A Nanobody at the Surface of Cytochrome c

The starting design was a nanobody that sat against a gammaproteobacterial cytochrome c, engaging it mainly through its second and third complementarity-determining regions (CDR2 and CDR3). All structures and binding outcomes described here came from prediction, and none was measured.

Target sequence: MQKTVLSITLLASLFGVVAEANSMPDPYAEPAAAIQARQGVHRLMGASLMDAGAIATGKKPWNGFTMLNRVDSLAGLSIIYNDFFFVPDSFTESKASDDLLERKEEFQSRSKALKNATLGLRLAVRNHDGNSSMKAVVTTIQACNACHQSFMKPATRLILPLPDAPAGH

Starting nanobody sequence: QVQLVESGGGLVQAGDSLRLSCAASGRTFSTDDLGWFRQAPGKERERVASISGDGDETDYADSVKGRFTISRDNAKRTLYLQMNTLKPEDTAVYYCAAFGPMFKMYWGQGTQVTVSS

Modelled complex:
Amino acid sequence: MQKTVLSITLLASLFGVVAEANSMPDPYAEPAAAIQARQGVHRLMGASLMDAGAIATGKKPWNGFTMLNRVDSLAGLSIIYNDFFFVPDSFTESKASDDLLERKEEFQSRSKALKNATLGLRLAVRNHDGNSSMKAVVTTIQACNACHQSFMKPATRLILPLPDAPAGH
Amino acid sequence: QVQLVESGGGLVQAGDSLRLSCAASGRTFSTDDLGWFRQAPGKERERVASISGDGDETDYADSVKGRFTISRDNAKRTLYLQMNTLKPEDTAVYYCAAFGPMFKMYWGQGTQVTVSS
Repeated sequence: MQKTVLSITLLASLFGVVAEANSMPDPYAEPAAAIQARQGVHRLMGASLMDAGAIATGKKPWNGFTMLNRVDSLAGLSIIYNDFFFVPDSFTESKASDDLLERKEEFQSRSKALKNATLGLRLAVRNHDGNSSMKAVVTTIQACNACHQSFMKPATRLILPLPDAPAGH
Repeated sequence: QVQLVESGGGLVQAGDSLRLSCAASGRTFSTDDLGWFRQAPGKERERVASISGDGDETDYADSVKGRFTISRDNAKRTLYLQMNTLKPEDTAVYYCAAFGPMFKMYWGQGTQVTVSS
């Protein structure tokens, strides 16, 4: 009787833990969780880009190892950011323009262009390619702005400023 | 403007050690990242090692990890590369480089390292 009671108590505790873990929202499957996840990822992408820009332009002290960390983070965040836009029904609540659902293919194309720009920036910085790195910063900002221009409501639209292009003259 | 001048290259035997130096003159030394790059005949230039301005952070290409050590002496405005257990595959022109704000790169003229088998 004691051994049977102990075994039942132990199994109930394990099932309680498993049941609690299974109740957590899955941002890869559930729309409200996906919306919250991509908003968080988007904020971190903005923070990474702003810090990289400040280092690159001398507003913060130069450190190429920190620069690489920021552009690596930006690239990784851009990859998972796209995943949260493929969750069904995740477009029902957003600060994005009302026609986002009707232009889903265009939105996904711009999101992939941003991802590709961040991957190019990471490669240029890792290779110590100064001209390509500055051009890739500009390309990344332009990809952000293309999405903001097309899909943010005018009252809340954010357009990031471009840094000066590397002087050729 | 920054000028970088490498020295210490030469012809050595496989298994030998060699120390490269890079003297910096001009604008800045202590705030820039510094690095060693190499280019073998017919190959693209590759990063060998890099070091942060304060010397606290270093990184190495996988092919040289455990054999090469990068260091800097900011008071002497000098970058070093200690190359141990040299292999014929290490034969290249070695370049000192500085990397800083606006992604500006400055290069030295290079020094030849030849490792005979």

Residues were numbered sequentially along each chain, not by an antibody scheme. In CDR3, Phe103 lay among target Ala56, Trp62, Met67, Val125, Gly130, Ser133, Met134 and Val137, a largely nonpolar pocket, while its neighbor Met102 made a backbone-to-backbone hydrogen bond with target Ala56. Binder Phe99 and Pro101 leaned on target Trp62, and binder Phe37, Phe99 and Met105 met target His128. Binder Asp33, Ser52, Glu57 and Asp59 gathered around target Phe65. Each subsequent design was made from, and compared with, the best one so far, called the template.

The first design combined T58I and F99N, and in simulations of the complex it was predicted to bind far less favorably than the template. Binder Thr58 had only grazed target Phe65, whereas Phe99 had rested against target Trp62 and His128 and hydrogen-bonded to Trp62 through its backbone. The variant could not be placed reliably on the target, and this design alone could not show which mutation was responsible.

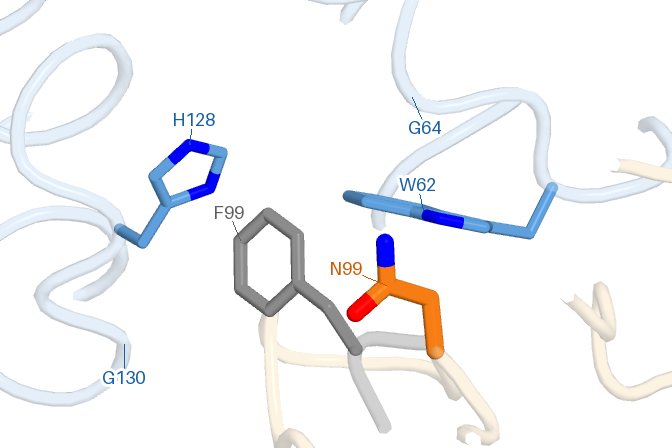
The F99N site with target Trp62, Gly64, His128 and Gly130, with the old side chain in gray, the new one in orange and target residues in blue. In every panel, a dashed line is a polar contact in that particular model; the discussion ignores those that don't recur across predictions.

For S52Q, the computed verdict was an impaired binder. The longer glutamine still lay against target Phe65, but the nanobody shifted, perhaps to make room for it. Binder Thr31 picked up contacts with target Asn63 and Gly64, while binder Asp33 lost its hydrogen bond to the Gly64 backbone and its contact with Phe65. The hydrogen bond from binder Glu57 to target Asn63 also disappeared.

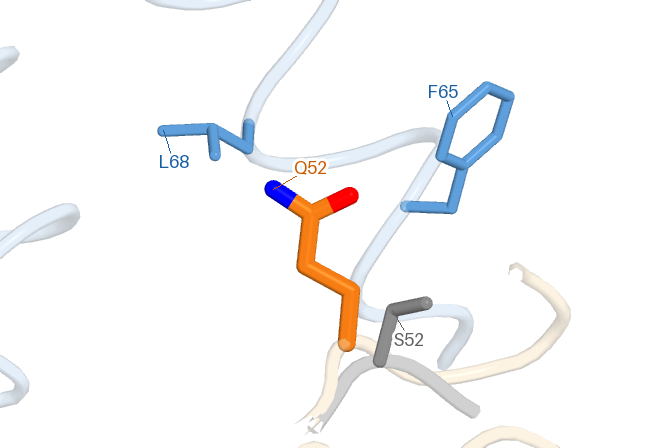
S52Q with target Phe65 and Leu68, the old binder laid onto the new pose.

Carrying S50G, the nanobody was predicted to attach more firmly, and this design became the template. Position 50 made only glancing contact with target Phe65 as either serine or glycine, but binder Arg47, in the framework, now reached target His128. Removing the side chain may have let the surrounding surface settle closer to the target.

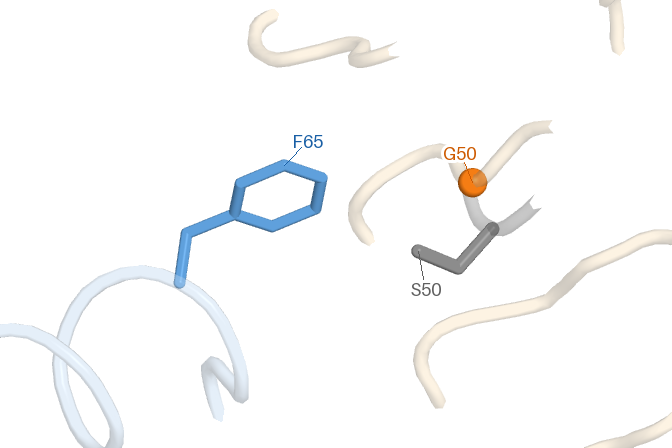
S50G beside target Phe65.

Once F103L was introduced, the modelled nanobody bound far more loosely. Phenylalanine had occupied the pocket lined by target Trp62, Met67, Val125 and Met134, and with leucine no dependable arrangement of the complex emerged. Leucine is also hydrophobic, so the size and flat shape of the ring probably mattered.

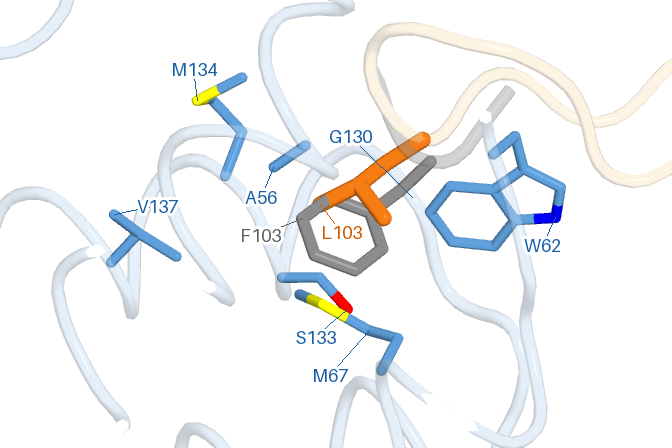
F103L among target Ala56, Trp62, Met67, Gly130, Ser133, Met134 and Val137.

In simulations, the F99Q design was predicted to bind more favorably than the template, which it replaced. Glutamine kept both the backbone hydrogen bond and the packing with target Trp62 but gave up target His128, and binder Asp33 gained a contact with Trp62. An aromatic ring was evidently dispensable here. Glutamine is one methylene longer than the asparagine tried earlier, although the accompanying T58I prevented a direct comparison.

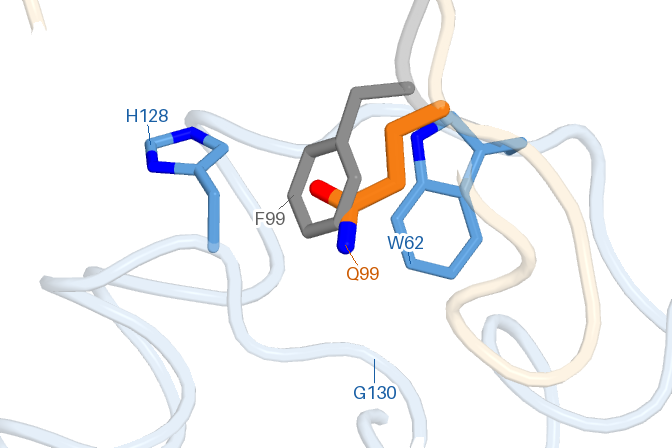
F99Q with target Trp62, His128 and Gly130.

The design pairing P101S with M105V was judged by prediction to be a severely impaired binder. Pro101 had rested on target Trp62 and Met105 on target His128, and the variant had no trustworthy placement. Serine may have loosened a loop that proline held in shape, or the shorter valine may have served poorly in place of methionine, but the two effects were not separated.

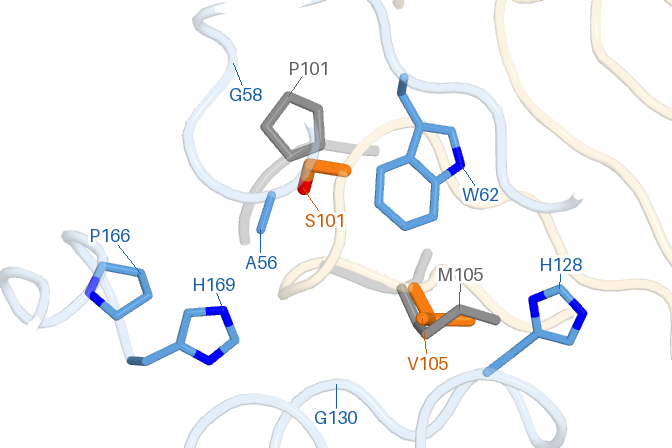
P101S and M105V with target Ala56, Gly58, Trp62, His128, Gly130, Pro166 and His169.

With D59L, the nanobody was expected to attach much less firmly. Leucine met target Phe65 just as aspartate had, and the contact between binder Asp33 and target Trp62 was lost. A hydrophobic side chain might seem a natural partner for a phenyl ring, yet it brought no predicted benefit, and the small change in contacts did not explain so large a decline.

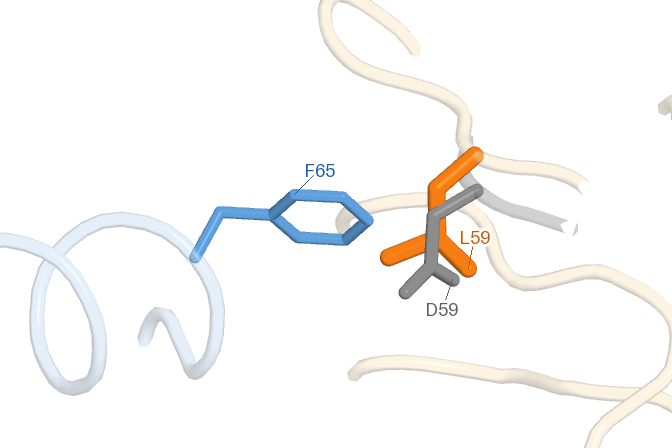
D59L beside target Phe65.

Once T58I was made alone, the nanobody was predicted to bind far more loosely. Threonine had brushed target Phe65, while isoleucine made no persistent contact with the target. So marginal a contact was unlikely to account for the result, and the threonine hydroxyl may instead have helped to support CDR2. This mutation could have sufficed to spoil the first design, which left the effect of F99N unresolved.

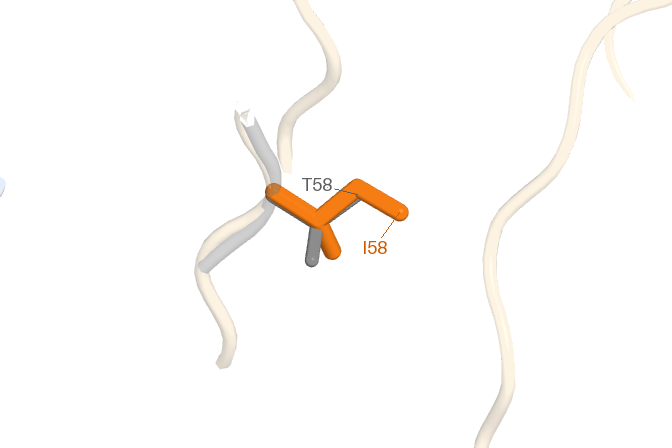
T58I with the old binder laid onto the new pose and no target residue close enough to be drawn.

Simulated with the target, the design containing R27S and T58V was predicted to bind less favorably than the template. Binder position 27 lost its faint contact with target His169, while Val58 skimmed target Phe65 as threonine had. Valine resembles threonine in shape but lacks the hydroxyl, so the result was consistent with a role for that group, though R27S may also have contributed.

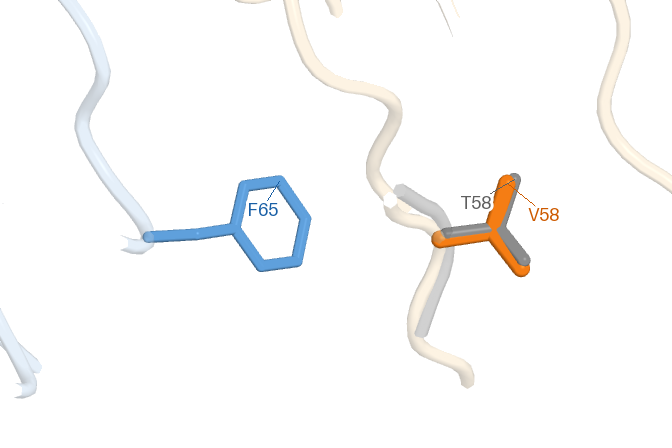
T58V beside target Phe65.

For D32Y together with D56S, the predicted verdict was an improved binder, and both mutations passed into the template. Neither position held a steady contact with the target before or after, so the contacts offered no explanation. Each mutation removed a negative charge, which may have altered the electrostatics or loop conformations, but neither could be credited individually.

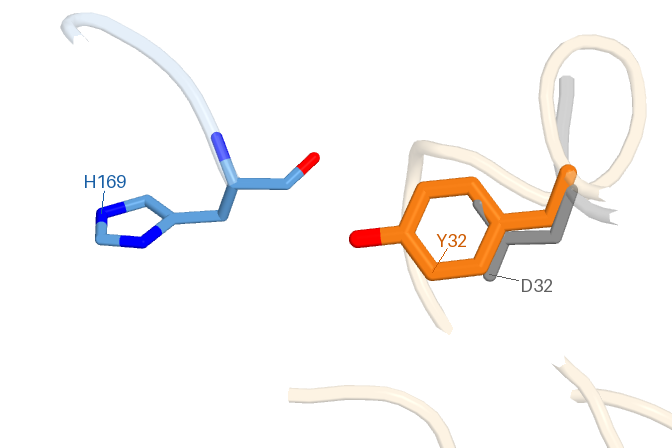
D32Y with target His169.

Carrying F103L on this newer template, the nanobody was again predicted to attach far less firmly. This time the leucine could be located in the pocket, where it retained the other contacts of phenylalanine but no longer reached target Val125 or Val137. The repeated outcome suggested that the pocket needed to be filled as far as these valines.

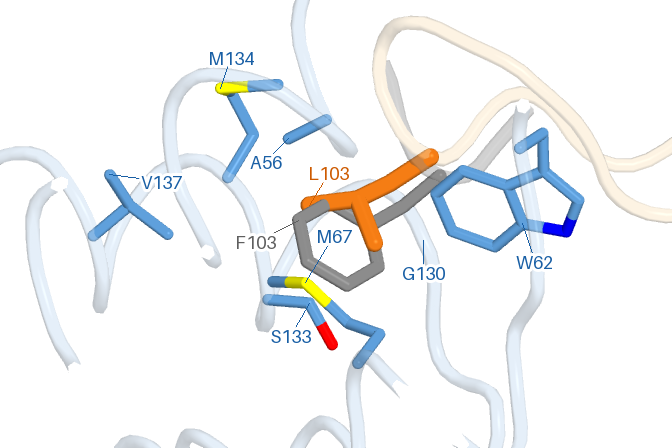
F103L on the newer template, among target Ala56, Trp62, Met67, Gly130, Ser133, Met134 and Val137.

Once S52I was in place, computed binding became much looser. Isoleucine stayed against target Phe65, but binder Glu57 lost its hydrogen bond to target Asn63, as it had with S52Q. Since a polar and a nonpolar replacement had both fared poorly, added bulk was the likeliest common cause.

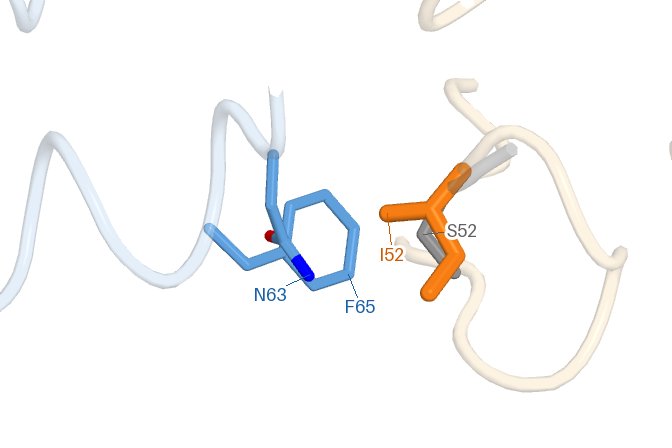
S52I with target Asn63 and Phe65.

In simulations, the design combining D59E and P101L was predicted to bind far less favorably than the template. Glu59 preserved the contact with target Phe65, but whereas Pro101 had fitted against target Gly58 and Trp62, Leu101 touched target His169 instead. This rearrangement made the loss of proline a plausible cause, although a cost from the longer acid could not be excluded.

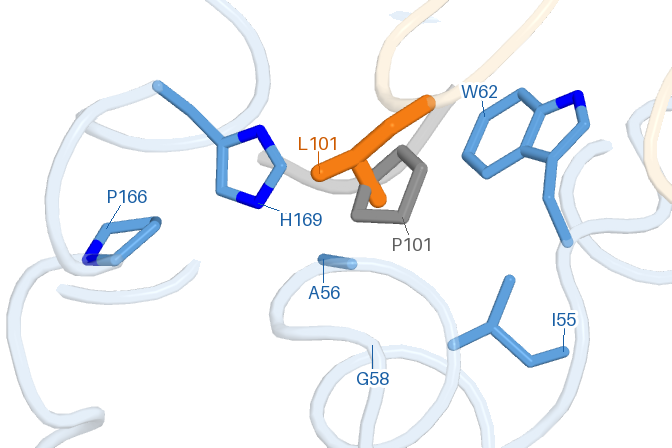
P101L with target Ile55, Ala56, Gly58, Trp62, Pro166 and His169.

The computed verdict on I51L was a roughly equivalent binder, and the template was retained. Both isomers lay at the very edge of contact with target Phe65. The hydrogen bond between binder Glu57 and target Asn63 disappeared without evident cost, suggesting that its loss alone did not explain the outcomes at position 52.

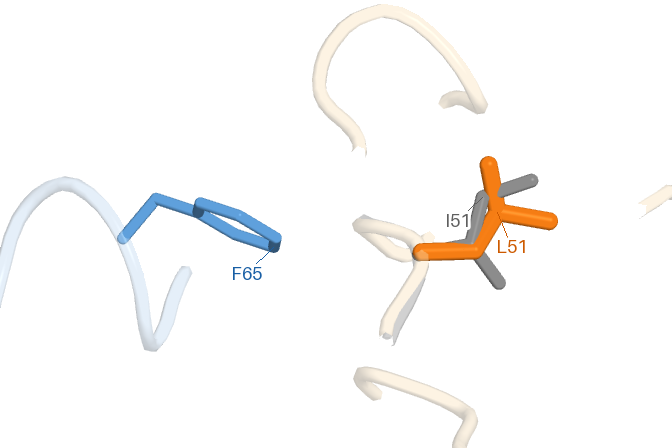
I51L beside target Phe65.

Carrying T31S and E57D, the nanobody was expected to attach about as firmly as before, and the template again stood. Ser31 grazed target Trp62 as threonine had. The shorter Asp57 remained against target Phe65 but made no hydrogen bond to target Asn63, a further sign that this bond was dispensable.

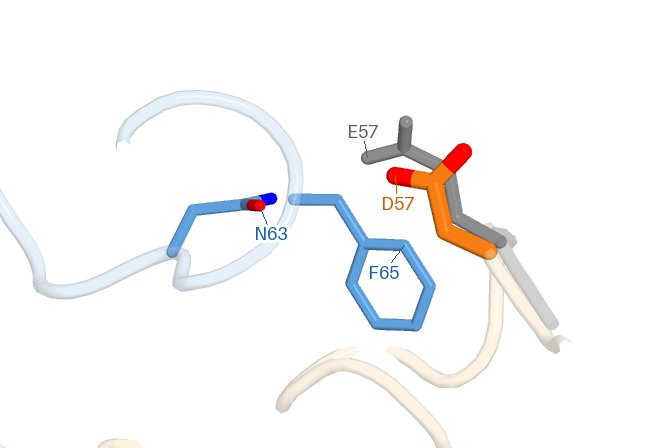
E57D with target Asn63 and Phe65.

The best design overall therefore carried D32Y, S50G, D56S and F99Q. It was predicted to bind far better than the starting nanobody, and its interface was modelled with confidence.

Final nanobody sequence: QVQLVESGGGLVQAGDSLRLSCAASGRTFSTYDLGWFRQAPGKERERVAGISGDGSETDYADSVKGRFTISRDNAKRTLYLQMNTLKPEDTAVYYCAAQGPMFKMYWGQGTQVTVSS

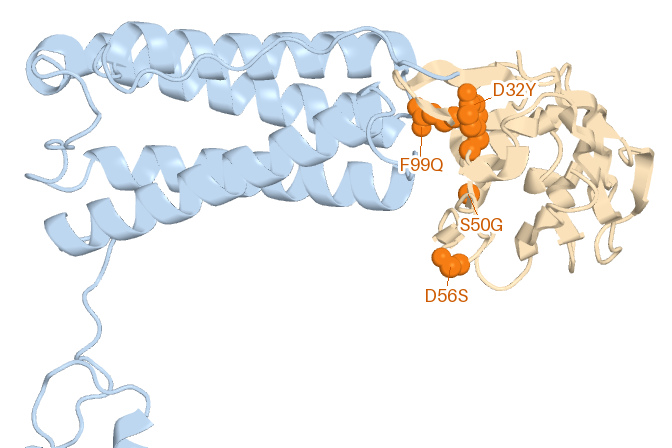
The whole final complex, with the target in pale blue, the binder in pale orange and the side chains that differ from the start as orange spheres.

Taken together, the predictions favored a binder that filled the target's nonpolar pocket with the aromatic ring of Phe103, reaching target Val125 and Val137. Around this anchor, binder Met102 paired its backbone with target Ala56 and lay along target Thr57, Met134, Ala165 and Pro166, while binder Pro101 and Gln99 held target Trp62, glutamine being preferred to phenylalanine. Binder Asp33 linked target Trp62, Gly64 and Phe65, and framework Phe37 and Arg47 covered target His128, the arginine adding a hydrogen bond.

Near target Phe65, the predictions favored small or polar binder residues: glycine at 50, serine at 52, threonine at 58 and aspartate at 59. Conservative mutations at 31, 51 and 57 were tolerated, and replacing the acids at 32 and 56 with tyrosine and serine helped as a pair. The changes to avoid, on this computed evidence, were leucine at 103, added bulk at 52, aliphatic side chains at 58 or 59 and, less certainly because it was never tested alone, the loss of Pro101.